Changing a minibinder against a mycobacterial DNA-binding protein

The target is a DNA-binding protein from a Mycobacterium species, possibly just one domain of it. Its site is a group of β-strands and their neighboring loops, approached here by an 81-residue minibinder.

Target sequence: MQKALAPEISTWPEENPQLIGSKCASCSAVVFPRQDRCPHCSAGGMSEVKLPRKGTLVAWTTQGFAPGAPYIGPAGKDFVPFGVGLVQLDDVVRVEARLTESDPEKLKWGMDVELTMIPFATDAEGNEIITFAFQPA

Starting binder: GRTLRAELLDGWTVELDPDDPNRVNVYDEDDEVVMYLNVPDGTTFDLTSEKRKLLGLGPLDITMSVDAEANTITVIIRDAQ

This is the structural model for those sequences.
């Protein structure tokens, strides 16, 4: 069975999933994840919005060591470096996300990326845990 | 070259990539590369432990910013609680 790592942040398992953020009624700022107060103007009128699926890569890191808890992926000799990027979703918002590409020679500023859902881990009951990522488009 | 300011975990070091002015290479106490960071001019990549938690990652705060006006790169890597 597949379960979301964080079911509240996206529309998955809907087809063509979208991340869910907040839009400020006062200044129109959009943020991810959802929150009750606008970080730009401190107003409280935030509404839920579905975010675009496509964007461009702004910045990235590749991490060459297994993080501490709650990381449950490969560790030790089985560890595989992974990428985390700052992705500009259209002209709406920037989000931090895993990248399916982790080779620093293949990641480039402004490359097109698209939201995908990937397996992250398997829990004790054998369920596949799914998280969001961005893949080269 | 650029001025590099860093606050890292004990025993870690950082250097500018020799071929990319917007990349830094971070090494652990055994001189093994632990992280590559790429951030464009005028941008801050701020990957806090709260944001990393959403991604299923450990409690680490990572910030890299490039101030092209000051010709300075700042890298901060800290354990979070």
């Amino acid at each position: 069975m597949q379960k979301a790592l964080a079911p509240e942040i996206s529309t998955w398992p809907e087809e063509n999933p979208q991340l869910i953020g907040s839009k400020c009624a006062s200044c129109s700022a959009v943020v991810f994840p959802r929150q009750d107060r606008c970080p730009h103007c401190s107003a409280g009128g935030m509404s839920e919005v579905k975010l675009p699926r496509k964007g461009t890569l702004v910045a990235w890191t590749t991490q060459g060591f297994a993080p501490g808890a709650p990381y449950i992926g490969p560790a030790g000799k089985d560890f595989v470096p992974f990428g985390v990027g700052l992705v500009q979703l259209d002209d709406v918002v920037r989000v931090e996300a895993r990248l399916t590409e982790s080779d620093p020679e293949k990641l480039k500023w402004g490359m097109d990326v698209e939201l995908t859902m990937i397996p992250f881990a398997t829990d004790a009951e054998g369920n596949e845990i799914i998280t969001f990522a961005f893949q080269p488009a | 070259g650029r001025t590099l300011r860093a606050e890292l975990l004990d025993g870690w070091t950082v250097e500018l990539d020799p071929d990319d002015p917007n990349r830094v290479n971070v090494y652990d106490e055994d001189d093994e590369v632990v992280m590559y960071l790429n951030v464009p001019d005028g941008t801050t990549f701020d990957l806090t432990s709260e944001k990393r938690k959403l991604l299923g990652l450990g409690p680490l705060d990572i910030t890299m910013s490039v101030d092209a006006e000051a010709n300075t790169i700042t890298v901060i890597i800290r354990d979070a609680q």

All structures and binding outcomes here were computed, and none was tested by experiment. Each variant was made from the best design so far and compared with it.

The first variant was L37→M/L47→S. Binder L37, in strand 4, lay against target T61, and L47, in strand 5, against target V84 and E96. Predicted binding was stronger, and both changes were kept. M37 stayed on T61, while S47 hydrogen-bonded to E96. A hydroxyl may suit that carboxylate better than leucine did, though neither change was tested alone.

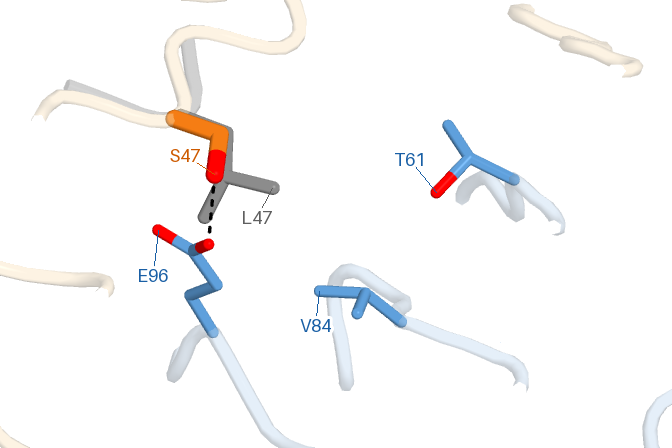
L47→S beside target T61, V84 and E96, with the old side chain gray, the new one orange and target residues blue. Throughout, dashed lines are the polar contacts of just the one model drawn; only those that persist from model to model count as bonds in the text.

Next came P40→T/K53→R. The binder's loop residue P40 rested on target V58, A59 and W109, while K53, in the helix, grazed target L5. This was a poorer predicted binder. R53 remained peripheral. T40 hydrogen-bonded to the V58 backbone but left A59, and binder N22 and N38 lost contacts with target W109.

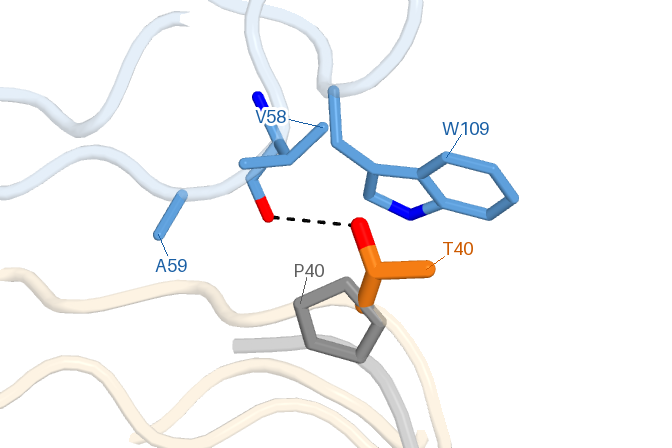
P40→T with target V58, A59 and W109.

P40→E replaced the same proline on its own and was expected to reduce affinity. E40 also made a backbone hydrogen bond with target V58, and again contacts with W109 were lost nearby. Proline's rigid ring probably held this loop in a shape worth more than the added bond.

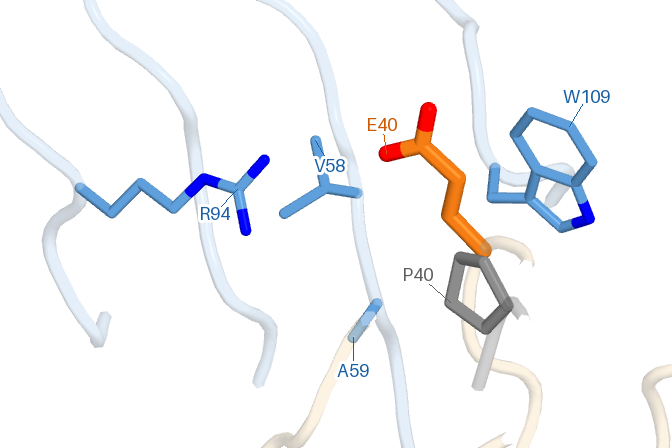
P40→E with target V58, A59, R94 and W109.

In V34→L/R52→K, the binder's strand residue V34 had paired with the backbone of target G64 and touched F65, and its helix residue R52 had hydrogen-bonded to target Q63. The variant was far less likely to bind, by the model. No reliable pose emerged, so the contacts could not say which change mattered.

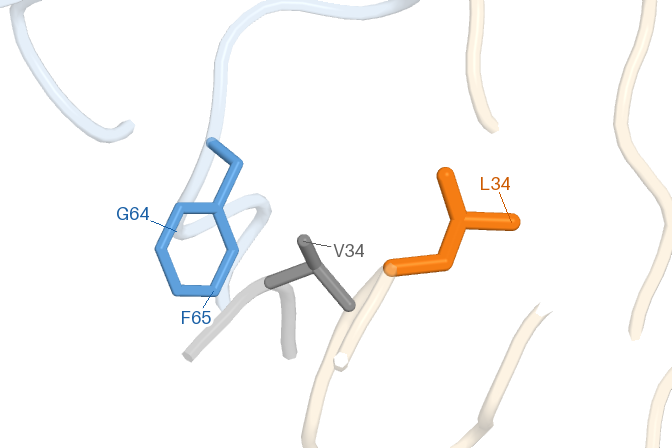
V34→L with target G64 and F65.

L60→I altered a residue in binder strand 6 that leaned on target F65. Predicted binding was essentially unchanged, and leucine stayed. Isoleucine made the same contact, suggesting that either hydrophobic shape served.

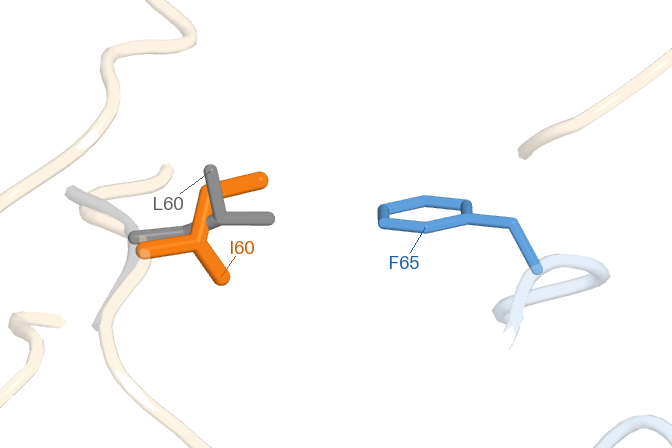
L60→I beside target F65.

R23→F/L55→F followed. Binder R23, in strand 3, then lay against target W60. L55, in the helix, touched target E96, A97 and F132 and made a backbone hydrogen bond to R98. The pair was expected to enhance affinity and was carried forward. F23 remained on W60, while F55 spread across V84, E96, A97, R98 and F132. The larger ring plausibly filled that patch better, although this variant could not divide the credit.

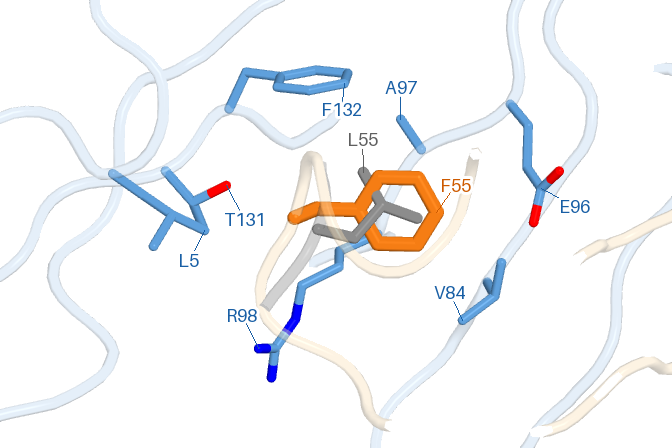
L55→F among target L5, V84, E96, A97, R98, T131 and F132.

P59→R changed a binder loop residue that touched target G68 and A69. The result was a better predicted binder and became the best design so far. R59 touched only G68, so the contacts did not explain the gain.

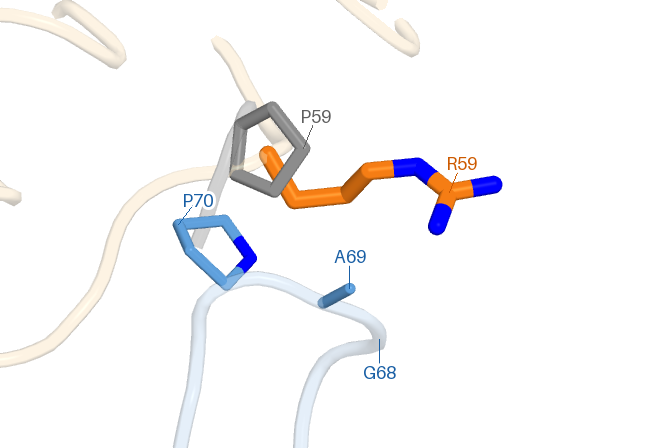
P59→R near target G68, A69 and P70.

The next variant was F45→Y/K51→D. Binder F45, in strand 5, covered target T61, V84, G85, L86 and E96, and K51, in the helix, lay along E96. Predicted binding was weaker. Y45 hydrogen-bonded to E96 but left V84, G85 and L86, while D51 put a negative charge near E96. Lost hydrophobic contact or charge repulsion could have been responsible, despite a new salt bridge from binder R52 to E96.

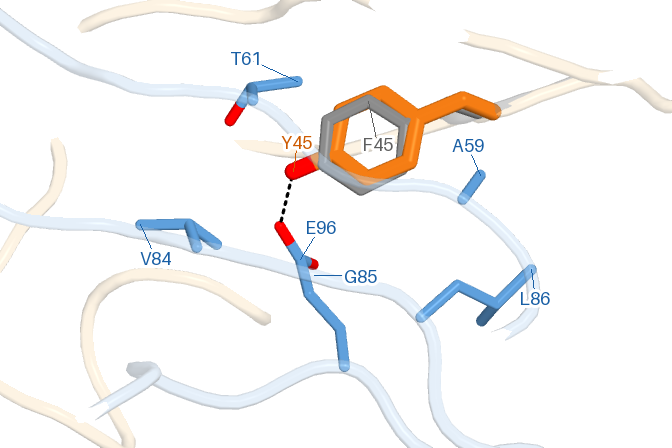
F45→Y with target A59, T61, V84, G85, L86 and E96.

Y36→I fell in binder strand 4, where tyrosine paired with the backbone of target T62 and touched W60 and P104. Expected affinity dropped sharply. I36 preserved the backbone bonds and the W60 contact but no longer reached P104. Strand pairing alone was apparently not enough, and the long aromatic side chain mattered too.

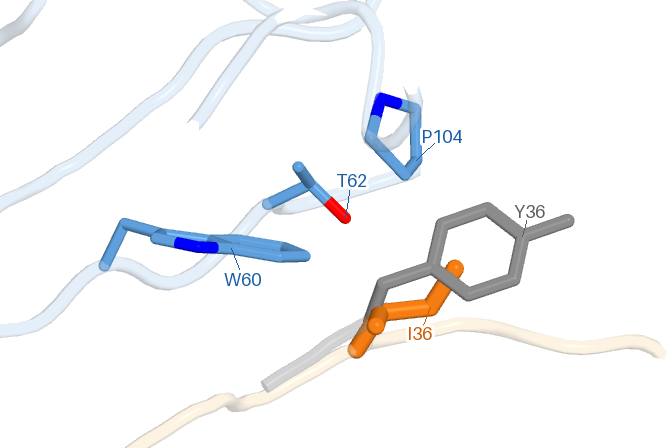
Y36→I with target W60, T62 and P104.

Further along that strand came N38→R. The asparagine paired with the backbone of target W60, and it nestled against and hydrogen-bonded to both W60 and W109. This was a much poorer predicted binder. R38 still touched W60 but lost the hydrogen bonds and all contact with W109. Arginine was probably too long for a space that suited a compact amide.

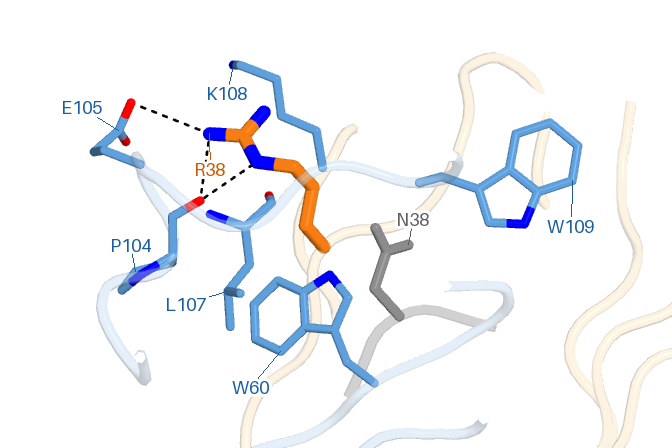
N38→R with target W60, P104, E105, L107, K108 and W109.

M35→R/R52→K replaced a binder strand residue lying on target F65, together with the arginine bonded to target Q63. By the model, binding became far less likely, and no trustworthy pose was found. A charge beside F65 may have been costly, but the change at 52 could equally have been the cause.

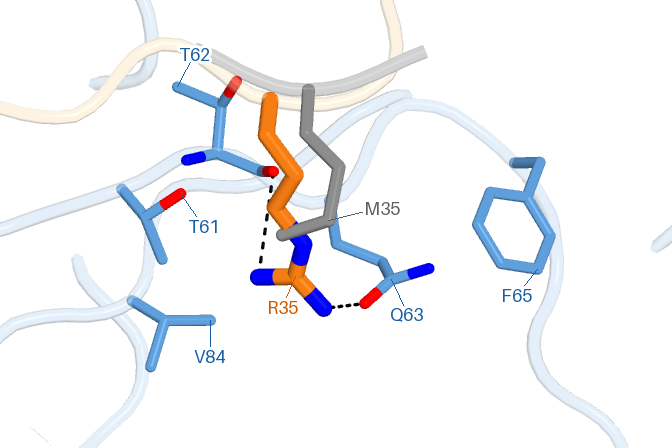
M35→R with target T61, T62, Q63, F65 and V84.

N38→I/F55→M changed the binder's asparagine at target W60 and W109 and its phenylalanine on the patch around target A97 and F132. Predicted binding was much weaker. M55 reached the same residues as the ring had. I38 kept the backbone pairing and touched both tryptophans but lost the other hydrogen bonds. Both replacements at 38 thus pointed to those bonds, although methionine may have contributed here.

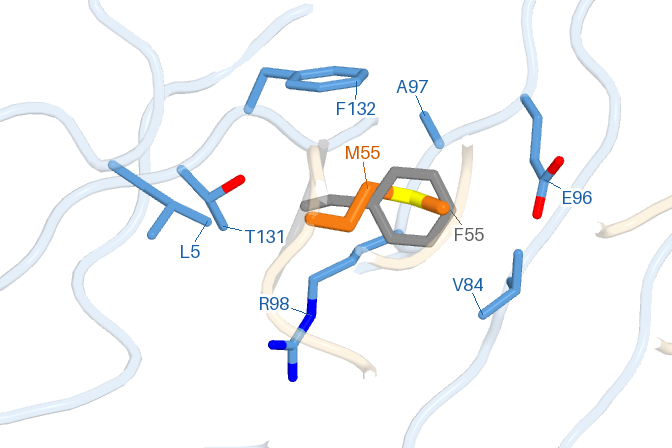
F55→M among target L5, V84, E96, A97, R98, T131 and F132.

F55→L restored the starting residue where the binder's ring touched target V84, E96, A97, R98 and F132. This was expected to reduce affinity. Leucine no longer lay against V84 or R98. With F23 still present, the comparison isolated a benefit of phenylalanine at 55, probably from its broader coverage.

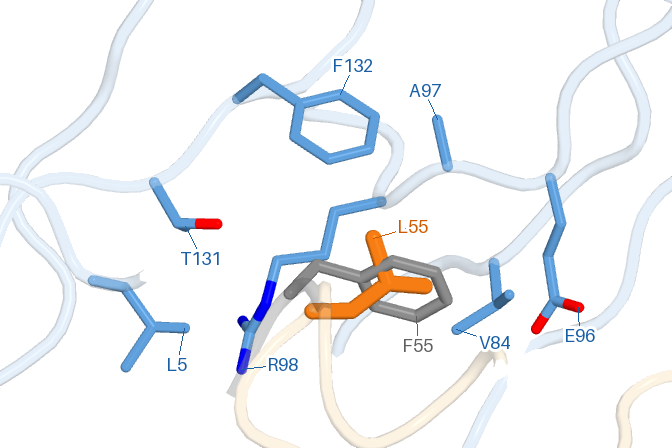
F55→L among target L5, V84, E96, A97, R98, T131 and F132.

D46→N/G56→I involved two lightly engaged binder residues. D46, in strand 5, brushed target E96, and G56, in the loop after the helix, skimmed target L5, Y71 and F120. The variant was less likely to bind, by the model. N46 stayed marginal. I56 met F82 and R98, but binder L57 shifted off target Y71 and F82, so the added bulk may have displaced a well-seated neighbor.

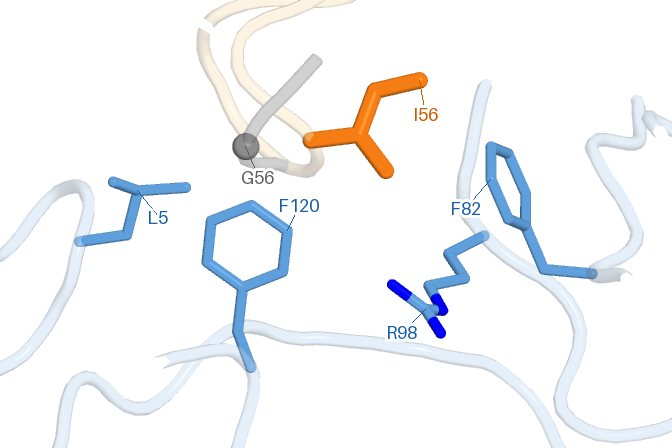
G56→I with target L5, F82, R98 and F120.

K51→R/R52→K swapped adjacent residues of the binder's helix, which contacted target E96 and Q63 respectively. Predicted binding weakened greatly. R51 gained a salt bridge to E96, but K52 lost the hydrogen bond to Q63. Every variant containing R52→K fared far worse in the predictions, suggesting a need for arginine's reach and hydrogen-bonding geometry, though that change was never made alone.

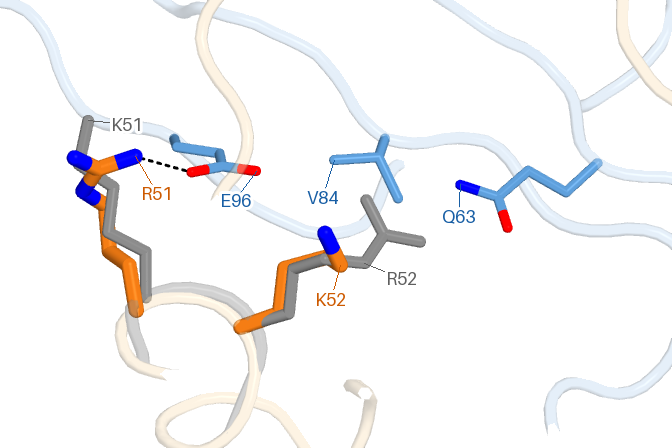
K51→R/R52→K with target Q63, V84 and E96.

In F45→D/L57→Y, binder F45 had covered the target strand surface around V84 and L86, and the loop residue L57 had rested on target Y71 and F82. The result was a far poorer predicted binder, with no dependable pose. Aspartate would put a charge on a largely hydrophobic surface near E96, a plausible penalty, but tyrosine's share remained unknown.

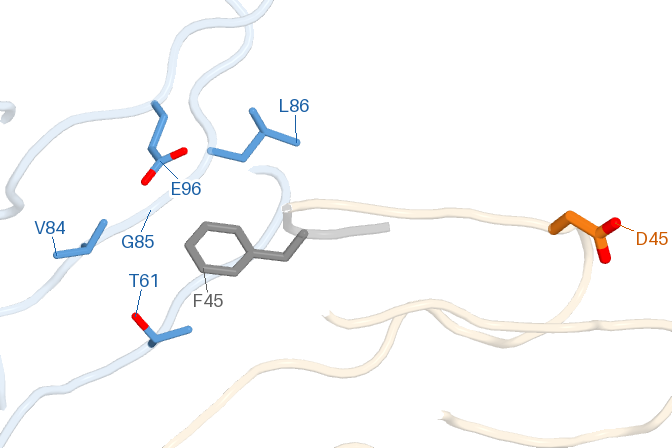
F45→D, laid onto the earlier design's pose, with target T61, V84, G85, L86 and E96.

The best design overall carried R23→F/L37→M/L47→S/L55→F/P59→R. Its predicted binding was far stronger than that of the starting design, and its interface was modelled with confidence.

Final binder: GRTLRAELLDGWTVELDPDDPNFVNVYDEDDEVVMYMNVPDGTTFDSTSEKRKLFGLGRLDITMSVDAEANTITVIIRDAQ

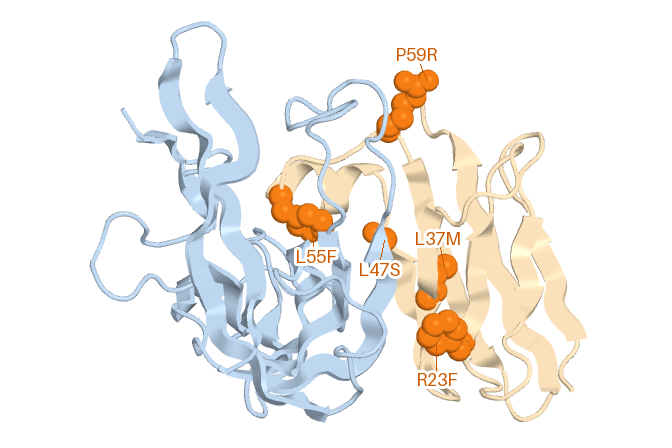
The final complex, with the target pale blue, the binder pale orange and the side chains that differ from the start as orange spheres.

For this target, the predictions favor a binder strand, residues 34 to 38, paired with the backbone of target W60, T62 and G64. That strand does best with a long aromatic side chain at 36, reaching target P104, and a compact hydrogen-bonding amide at 38, against W60 and W109. Proline at 40 is favored just beyond it, and hydrophobic binder residues at 34, 35 and 60 surround target F65.

Beside the strand, the predictions favor phenylalanine at binder 55, covering the patch around target V84, A97 and F132, and arginine at 59, for unclear reasons. Paired changes give less certain support to phenylalanine at 45, serine at 47 facing target E96, arginine at 52 reaching Q63, and glycine at 56 beside a leucine resting on Y71 and F82. They caution against acidic residues near E96 and charges on the hydrophobic patches. Throughout, a new hydrogen bond or salt bridge was a poor predicted trade when established contacts were lost with it.